The binder covers a mixed surface on FabZ, the 3-hydroxyacyl-[acyl-carrier-protein] dehydratase of Dechloromonas aromatica. Strands, helices and loops meet here, presenting aromatic rings, prolines and aliphatic side chains among a few charged groups. The binder is a 64-residue miniprotein with an N-terminal loop and three helices. Every structure here is computed, and every verdict on binding comes from a prediction about the interface, not a measurement.

Target sequence: MDIIEILEHLPHRYPFLLVDRVLEIEPGKSIHAYKNVTINEPFFVGHFPHHPVMPGVLIMEALAQAAGILSFKSMDEKPSPDTVFYFAGIDEARFKKPVMPGDQLHLHIEIERQMRGVWKYKAEARVDGQLAASAKLMCAKRDL

Starting binder sequence: GEFRFSNPFVRFLMILLLLSDGEYEEARRLVREARRHIRRNPDEQLRREMTQLLDYVEDFIDRQ

Modelled complex:
């Protein structure tokens, strides 16, 4: 799944879209995607001028976006003005190593549970095969 | 031990979702609430990080 198809499955746009490519997806089960983290990322302007590190909150956002793609594909749906996905919770967030310019941030999401518009995920972000961050995510779908 | 679920993360993710939907005034309200909330957080590094991200988001909203 390239960026053109990703734009069909997520409403996020520049500068907040944080998924560059989907490498593998098994609807109803798992997704493996990535973001290339470059020195030109807009969020490095204030974080930090002499030590650019991807903010942990944005690592969680990238994981959440990959989870959103998995859920839309699992339902065979696309984002619409009449339907909202939003985050109901983040549990067990852990940050193991910094993510820096030059890193490729690999996003691994597995659906643990799905119950009528609520998804729970196991989420891991890795750089060079090493765990950089992990969390449990919960998203909810609501019709407007 | 372990990191706990933090309201700043959920607040920020919700702000980004509103921006994706073009709900800029609602996002601005949540930015104000997030600034008030983060000032009370005891984690200095998280306060710095979140404040900088909220500044970044507010500048984006102002350009729309």
């Amino acid at each position: 799944m390239d960026i053109i198809e990703i734009l069909e499955h997520l409403p996020h746009r520049y500068p907040f879209l944080l998924v560059d490519r989907v490498l593998e997806i098994e609807p109803g089960k798992s997704i493996h995607a990535y973001k290339n983290v470059t020195i030109n990322e807009p969020f490095f302007v204030g974080h930090f001028p002499h030590h650019p590190v991807m903010p942990g909150v944005l690592i969680m956002e990238a994981l959440a976006q990959a989870a959103g793609i998995l859920s839309f594909k699992s339902m065979d749906e696309k984002p619409s003005p009449d339907t909202v996905f939003y985050f109901a919770g983040i549990d067990e967030a852990r940050f193991k190593k910094p993510v820096m310019p030059g890193d490729q941030l690999h996003l691994h999401i597995e659906i643990e549970r799905q119950m009528r518009g609520v998804w729970k995920y196991k989420a891991e972000a890795r750089v060079d095969g090493q765990l950089a961050a992990s969390a449990k995510l919960m998203c909810a779908k609501r019709d407007l | 031990g372990e990191f706990r679920f933090s309201n700043p993360f959920v607040r920020f993710l919700m702000i980004l979702l509103l921006l994706s939907d073009g709900e800029y005034e609602e996002a601005r309200r949540l930015v104000r609430e997030a600034r008030r909330h983060i000032r009370r957080n005891p984690d200095e590094q998280l306060r710095r990080e979140m404040t900088q991200l909220l500044d970044y988001v507010e500048d984006f909203i102002d350009r729309q």

Each mutant is built on and compared with the baseline, the best design up to that point, which at first is the starting binder.

The mutant Y56W/F60W, in helix 3, is expected to enhance affinity and becomes the baseline. The starting binder cannot be placed reliably on the target, so there are no earlier contacts to compare. Both tryptophans now lie against target Pro15 and Phe16, and Trp56 also reaches target Pro42 and Phe43. Broad indole faces plausibly suit these proline and phenyl rings, though neither edit can be credited alone.

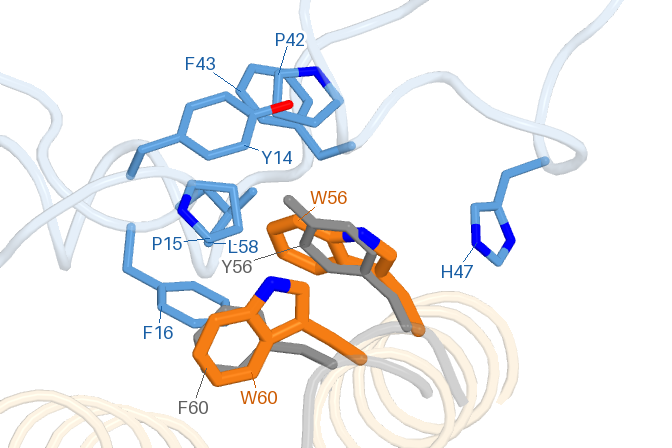
Y56W/F60W near target Pro15, Phe16, Pro42 and Phe43, with old side chains gray, new ones orange and target residues blue. Throughout, dashed lines are the polar contacts of just the one model drawn; the text goes by what most predictions agree on, which may be fewer bonds.

F9Y, in helix 1, is also expected to enhance affinity, and it is carried forward. Tyr9 retains the phenylalanine's contacts with target Val57, Met60, Ile90 and Phe95 and adds target Ala93. No hydrogen bond appears for the hydroxyl, so the benefit may come from filling this nonpolar site more completely.

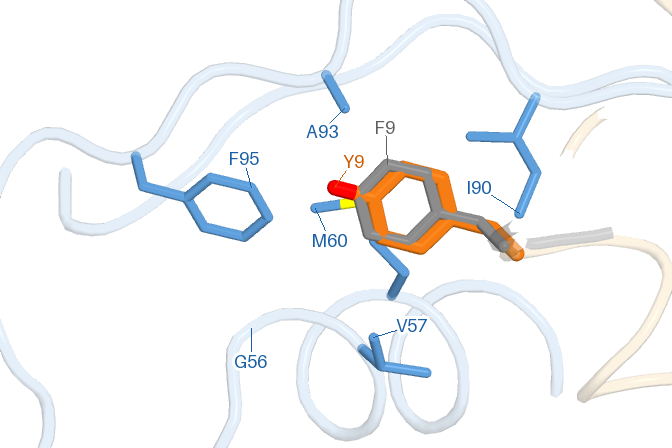
F9Y among target Val57, Met60, Ile90, Ala93 and Phe95.

With F3K/L16H, predicted affinity is sharply reduced, and the baseline stands. In the binder's loop, Phe3 rests on target Gly89, Leu137 and Met138, whereas Lys3 finds no lasting partner. In helix 1, His16 keeps the leucine's contacts with target Phe16 and Glu61 and adds a hydrogen bond to the latter. Lost loop packing or the cost of burying a polar ring could be responsible.

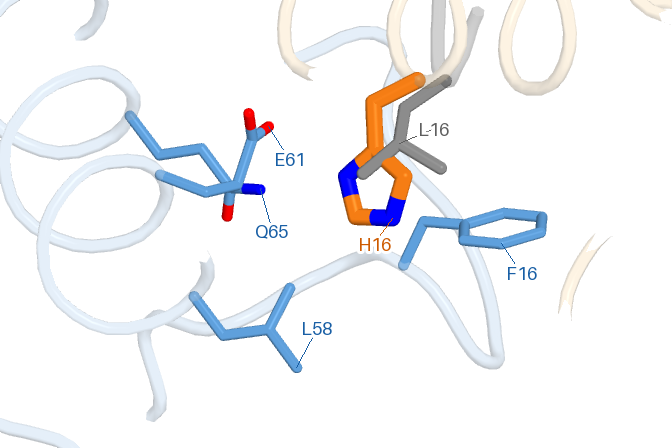
L16H beside target Phe16, Leu58, Glu61 and Gln65.

Replacing both tryptophans through W56Q/W60V is expected to reduce affinity, so they stay. Gln56 trades the indole's broad packing for a hydrogen bond to the backbone of target Pro42, while Val60 touches target Pro15 but no longer Phe16. New hydrogen bonds from binder Glu49 and Gln52 apparently cannot make up for the lost ring contacts.

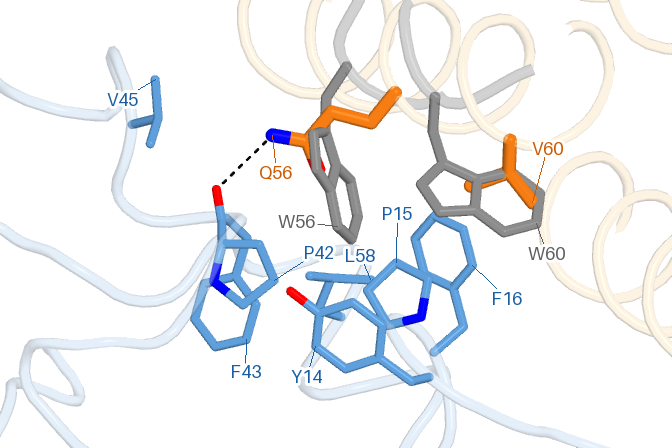
W56Q/W60V facing target Pro15, Phe16, Pro42 and Phe43.

Q52H, in helix 3, leaves expected affinity about the same and is not kept. Gln52 lies against target His47 and hydrogen-bonds to the backbone of target Gly46. His52 contacts both residues and bonds to the backbone of target Phe43 instead. One polar arrangement seems to substitute for the other.

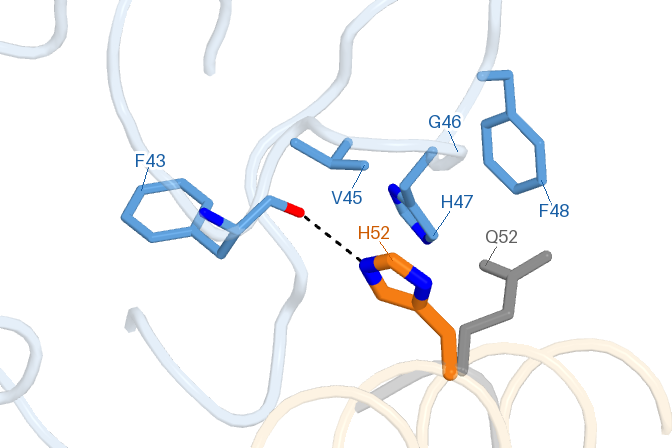
Q52H next to target Phe43, Gly46 and His47.

Little change in affinity is predicted for F3Y/L16A, which is set aside. Tyr3 leaves the phenylalanine's site and only grazes target Ala88. Ala16 still meets target Phe16 but not Glu61. Meanwhile binder Leu17 and Ser20 gain contact with target His12, and Ser20 bonds to the backbone of target Arg13, perhaps offsetting the losses.

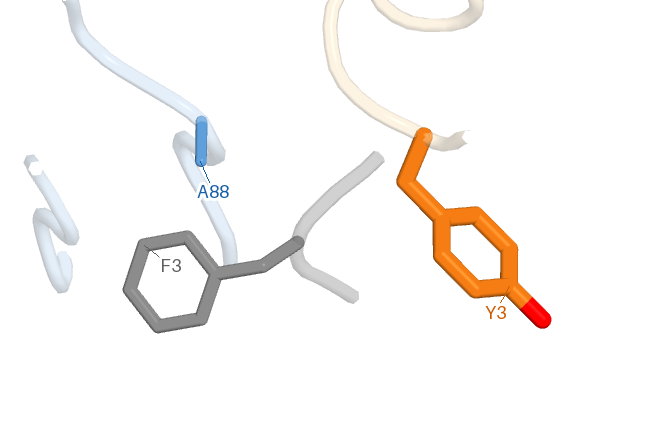
F3Y near target Ala88, with the old binder laid onto the new pose.

The single edit L53Y is expected to reduce affinity greatly, and leucine is retained. From helix 3, Leu53 fits against target Pro55, Val57 and Leu58. Tyr53 loses the proline, and binder Gln52 and Val57 lose their packing on target His47 and Phe16, respectively. The larger ring probably unsettles the helix, outweighing new backbone hydrogen bonds made by the binder's loop.

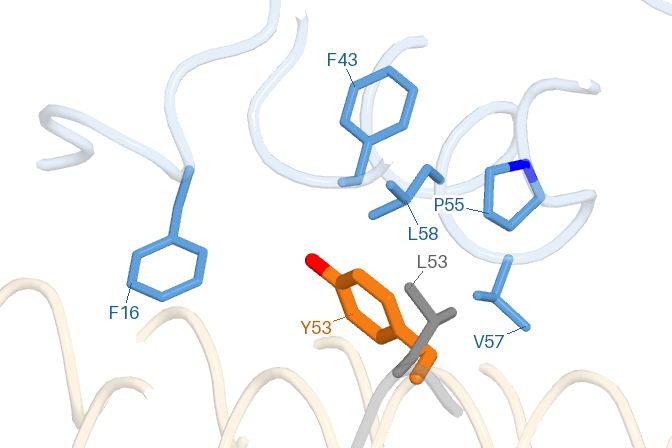
L53Y against target Pro55, Val57 and Leu58.

D21R reverses a charge in helix 1 and enhances predicted affinity, giving a new baseline. Asp21 has no stable contact, while Arg21 brushes target Ser80, Pro81, Thr83, Val84 and Leu144. Binder Ser20 also picks up target His12. Longer reach or the change in charge may help, but such light contacts do not clearly explain the gain.

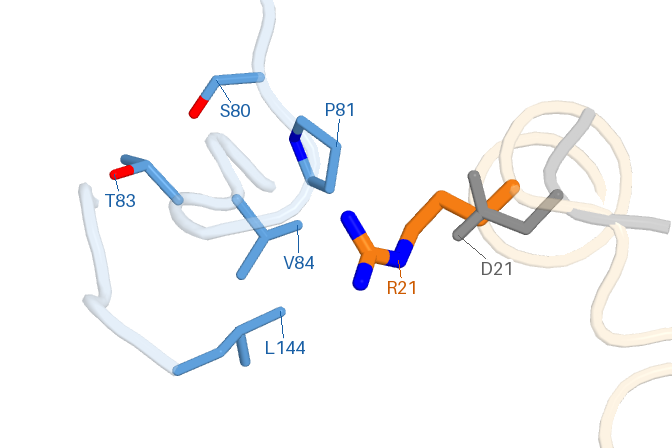
D21R near target Ser80, Pro81, Thr83, Val84 and Leu144.

Expected affinity is reduced by W56Y, which restores the starting residue and is not adopted. Tyr56 keeps target Phe16, Pro42 and Phe43 but lets go of Pro15. The comparison shows that the predictions prefer tryptophan to tyrosine here, without establishing that the missing contact is the cause.

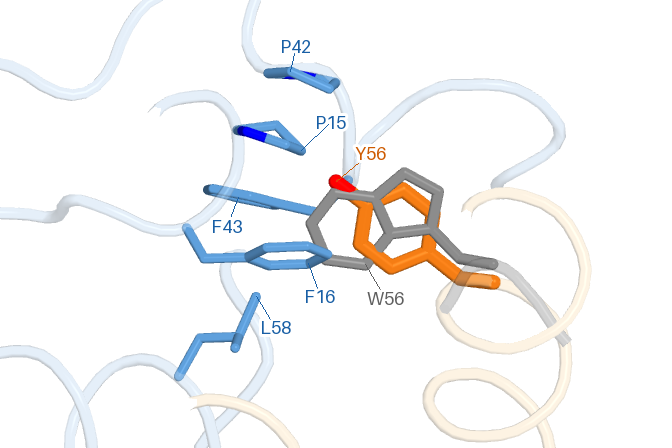
W56Y with target Pro15, Phe16, Pro42 and Phe43.

F12W/L13Y/Q52Y is predicted to be roughly neutral for affinity, so the baseline holds. In helix 1, Trp12 adds target Glu61 to the phenylalanine's contacts with Val57 and Leu58. Tyr13 gives up target Glu61 but gains Tyr86 and a hydrogen bond to the Phe85 backbone. Tyr52 bonds to the backbones of target Phe43 and Gly46. Against these gains, binder Asn7 loses a hydrogen bond and Val10 and Leu17 lose some packing, so the larger rings may simply redistribute contact.

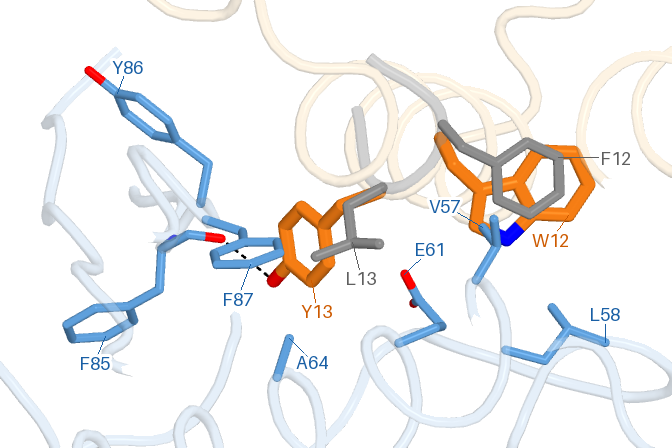
F12W/L13Y among target Val57, Leu58, Glu61, Phe85, Tyr86 and Phe87.

For L19A/R21L/R40K, expected affinity is again about unchanged, and none of the edits is kept. Ala19, in helix 1, touches target Phe16 as leucine does. Leu21 swaps the arginine's glancing contacts for one with target Pro11, and position 40, in helix 2, makes no lasting contact with either side chain. In this combination, at least, position 21 seems not to need a positive charge.

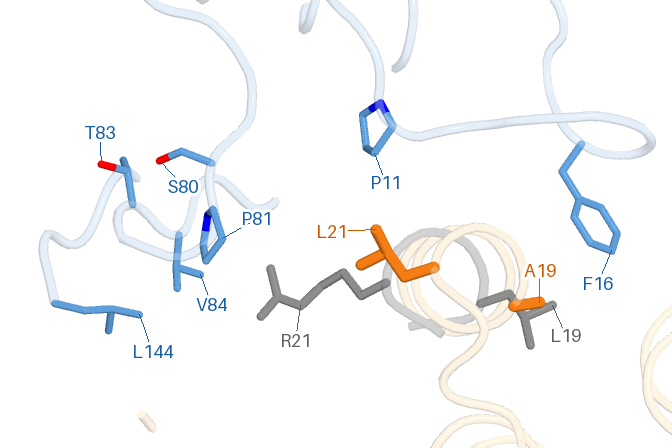
L19A/R21L with target Pro11, Phe16, Pro81 and Val84.

A large reduction in affinity is expected from S20L, so serine remains. Ser20, in helix 1, sits against target Pro11 and His12, but Leu20 keeps only His12. Farther off, binder Phe12, Met50 and Val57 each lose a nonpolar contact. These scattered losses suggest that extra bulk beside this target loop disturbs the seating of both contacting helices.

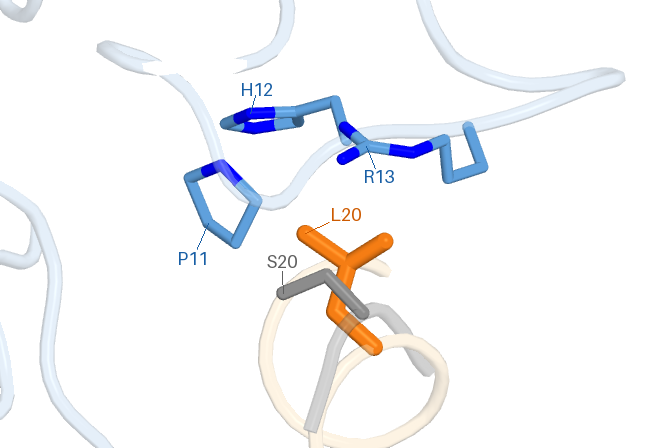
S20L beside target Pro11, His12 and Arg13.

F3E/L13Y/E49V is expected to reduce affinity severely and is discarded. In the baseline, Phe3 by now has no persistent contact, Leu13 lies on target Glu61, Ala64 and Phe87, and Glu49, in helix 3, hydrogen-bonds to the backbones of target Gly56 and Val57. A valine side chain cannot form such bonds, which makes E49V a plausible contributor. The mutant has no dependable modelled placement, however, so the cause remains open.

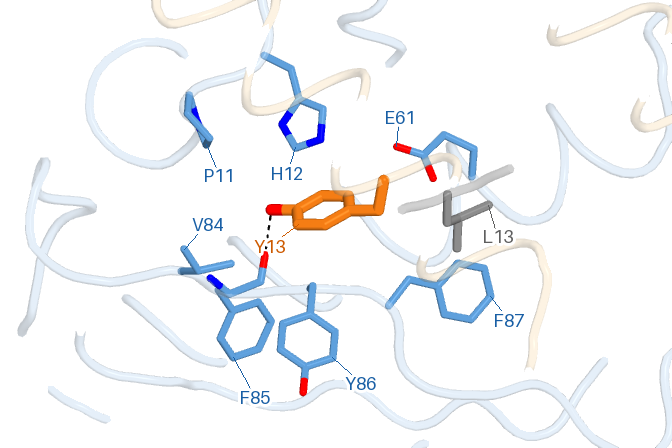
L13Y with target Glu61, Phe85, Tyr86 and Phe87.

R4V/L46Y/R48M reduces predicted affinity, leaving the baseline in place. Neither side chain at loop position 4 holds on to the target. In helix 3, Leu46 and Arg48 skim target Val57 and Phe48, respectively, and their replacements lose even that. The damage may be indirect, since binder Glu49 loses its bond to the backbone of target Gly56, although it gains one to target His47.

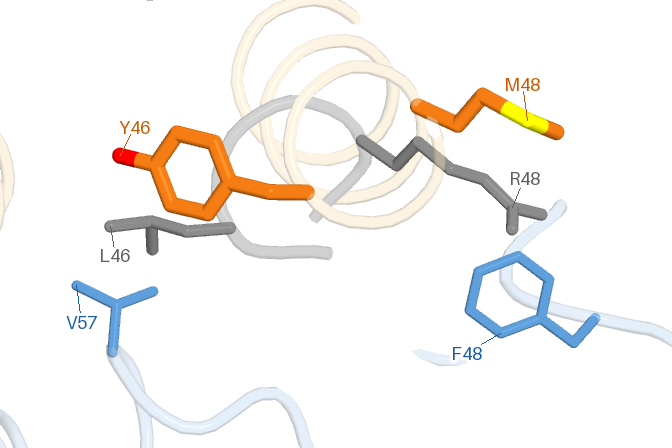
L46Y/R48M near target Val57 and Phe48.

Affinity is expected to fall steeply with M14V/W60I, and both edits are dropped. Met14, in helix 1, lies on target Tyr86, which the shorter Val14 fails to hold. Ile60 retains target Phe16 but loses Pro15, and binder Asn7 and Val10 lose contacts along the target strand bearing Ile90. The smaller, branched side chains probably cover the surface less well, though their shares of the loss cannot be separated.

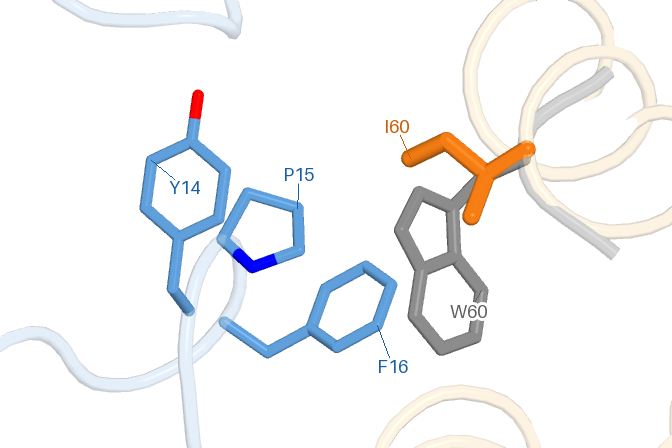
W60I facing target Tyr14, Pro15 and Phe16.

L13N/Q52Y is expected to enhance affinity, and the pair enters the baseline. Asn13 gives up the leucine's contact with target Ala64 but hydrogen-bonds to target Glu61 and the Phe87 backbone. Where Gln52 only brushes target His47 and Phe48, Tyr52 settles on target Phe43, Gly46 and His47 and bonds to the backbones of the first two. Tyr52 also appears in an earlier neutral mutant, hinting that a polar partner for Glu61 matters, but neither edit is tested alone.

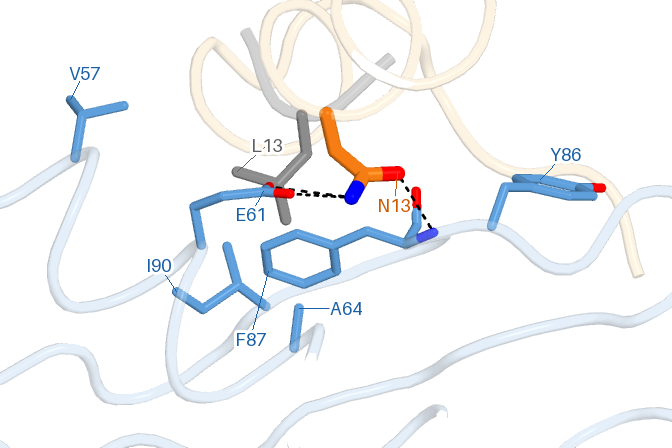
L13N among target Glu61, Ala64, Tyr86 and Phe87.

The prediction for S20N/W56F is reduced affinity, so neither edit goes forward. Asn20 adds target His12 to the serine's contact with Pro11, and Phe56 meets the same target residues as tryptophan. These local contacts do not explain the result. Binder Tyr9, Val10 and Asn13 each lose some packing, which may reflect a shift of helix 1.

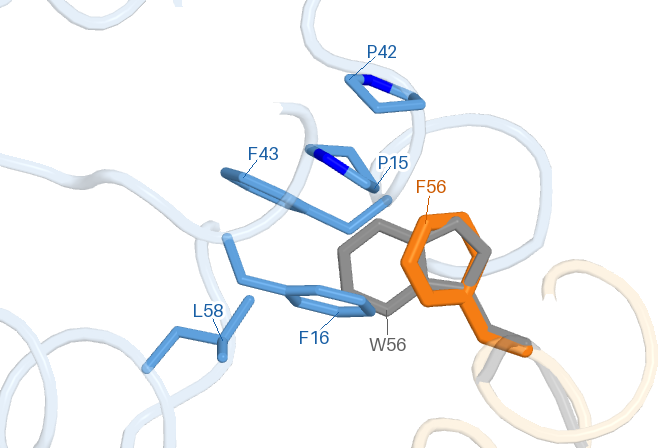
W56F against target Pro15, Phe16, Pro42 and Phe43.

Enhanced affinity is expected for F3Y/N13S/Y52S, which becomes the baseline. Unlike the unengaged Phe3, Tyr3 lies across target Gly89, Ile90, Asp91, Lys120, Lys136, Leu137 and Met138. Beside it, the backbone of binder Glu2 bonds to target Asp91, and that of binder Arg4 pairs with the backbone of target Ile90. The serines make fewer contacts than their predecessors, but Ser13 keeps the hydrogen bond to target Glu61 and Ser52 the one to target Gly46. Docking of the loop may supply the gain, yet F3Y does not dock it when paired with L16A, so the surrounding sequence seems to matter.

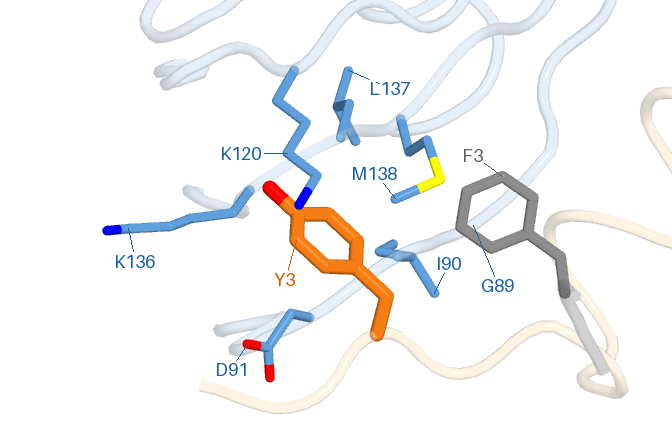
F3Y with target Gly89, Ile90, Asp91, Lys120, Lys136, Leu137 and Met138, the old binder laid onto the new pose.

W56H is expected to leave affinity much as it is, and tryptophan stays. His56 holds target Phe16, Pro42 and Phe43 while losing Pro15 and Val45, and binder Val57 regains target Phe16. Histidine and tryptophan share a five-membered ring containing nitrogen, which might suit the site. The contacts do not explain why histidine is tolerated when tyrosine, on an earlier baseline, is not.

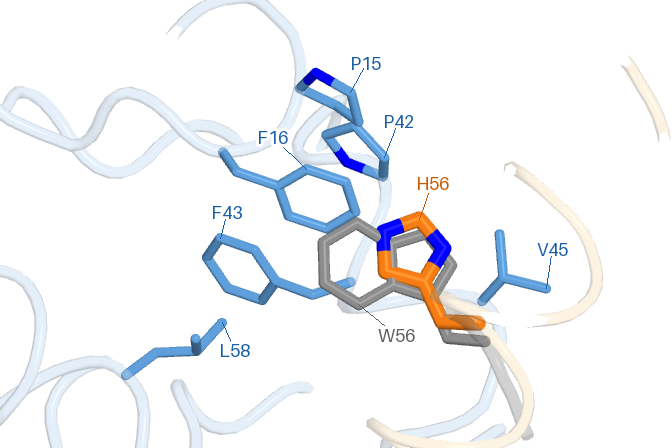
W56H beside target Pro15, Phe16, Pro42, Phe43 and Val45.

The best design overall carries F3Y/F9Y/L13S/D21R/Q52S/Y56W/F60W. Its interface is modelled with confidence, and its expected affinity is far above that of the starting binder.

Final binder sequence: GEYRFSNPYVRFSMILLLLSRGEYEEARRLVREARRHIRRNPDEQLRREMTSLLDWVEDWIDRQ

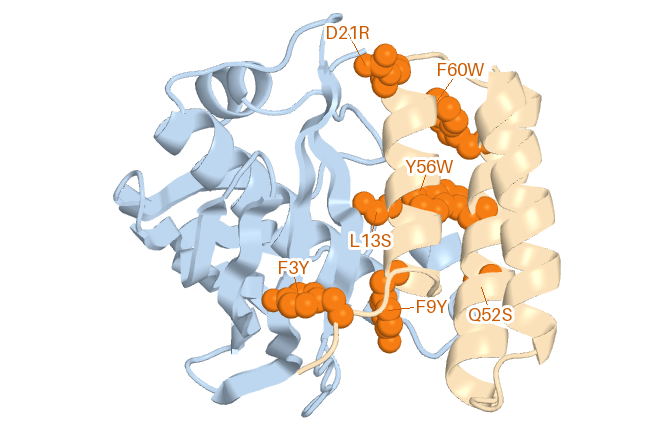
The whole final complex, with the target pale blue, the binder pale orange and side chains that differ from the start as orange spheres.

On this target, the predictions favor aromatic coverage of nonpolar patches, with compact side chains in between. In helix 3 of the binder, that means tryptophans at 56 and 60 over target Pro15 and Phe16, with histidine an acceptable alternative at 56, and leucine at 53 against target Pro55, Val57 and Leu58. In helix 1 they prefer tyrosine at 9, near target Ile90 and Phe95, and the best design keeps methionine at 14 on target Tyr86. Arginine is preferred to aspartate at binder position 21.

Other preferences rest on combined edits and are less certain. The favored binders have a small hydrogen-bonding residue at 13 for target Glu61, glutamate at 49 for the backbones of target Gly56 and Val57, and, in the best case, tyrosine at 3 with the loop lying along the target's strand. Binder position 52 accepts several side chains able to bond to the backbone around target Gly46. The predictions argue against bulky replacements at binder positions 20 and 53, and against combinations that put a charge at 3, remove the glutamate at 49 or exchange the indole at 60 for a small branched side chain.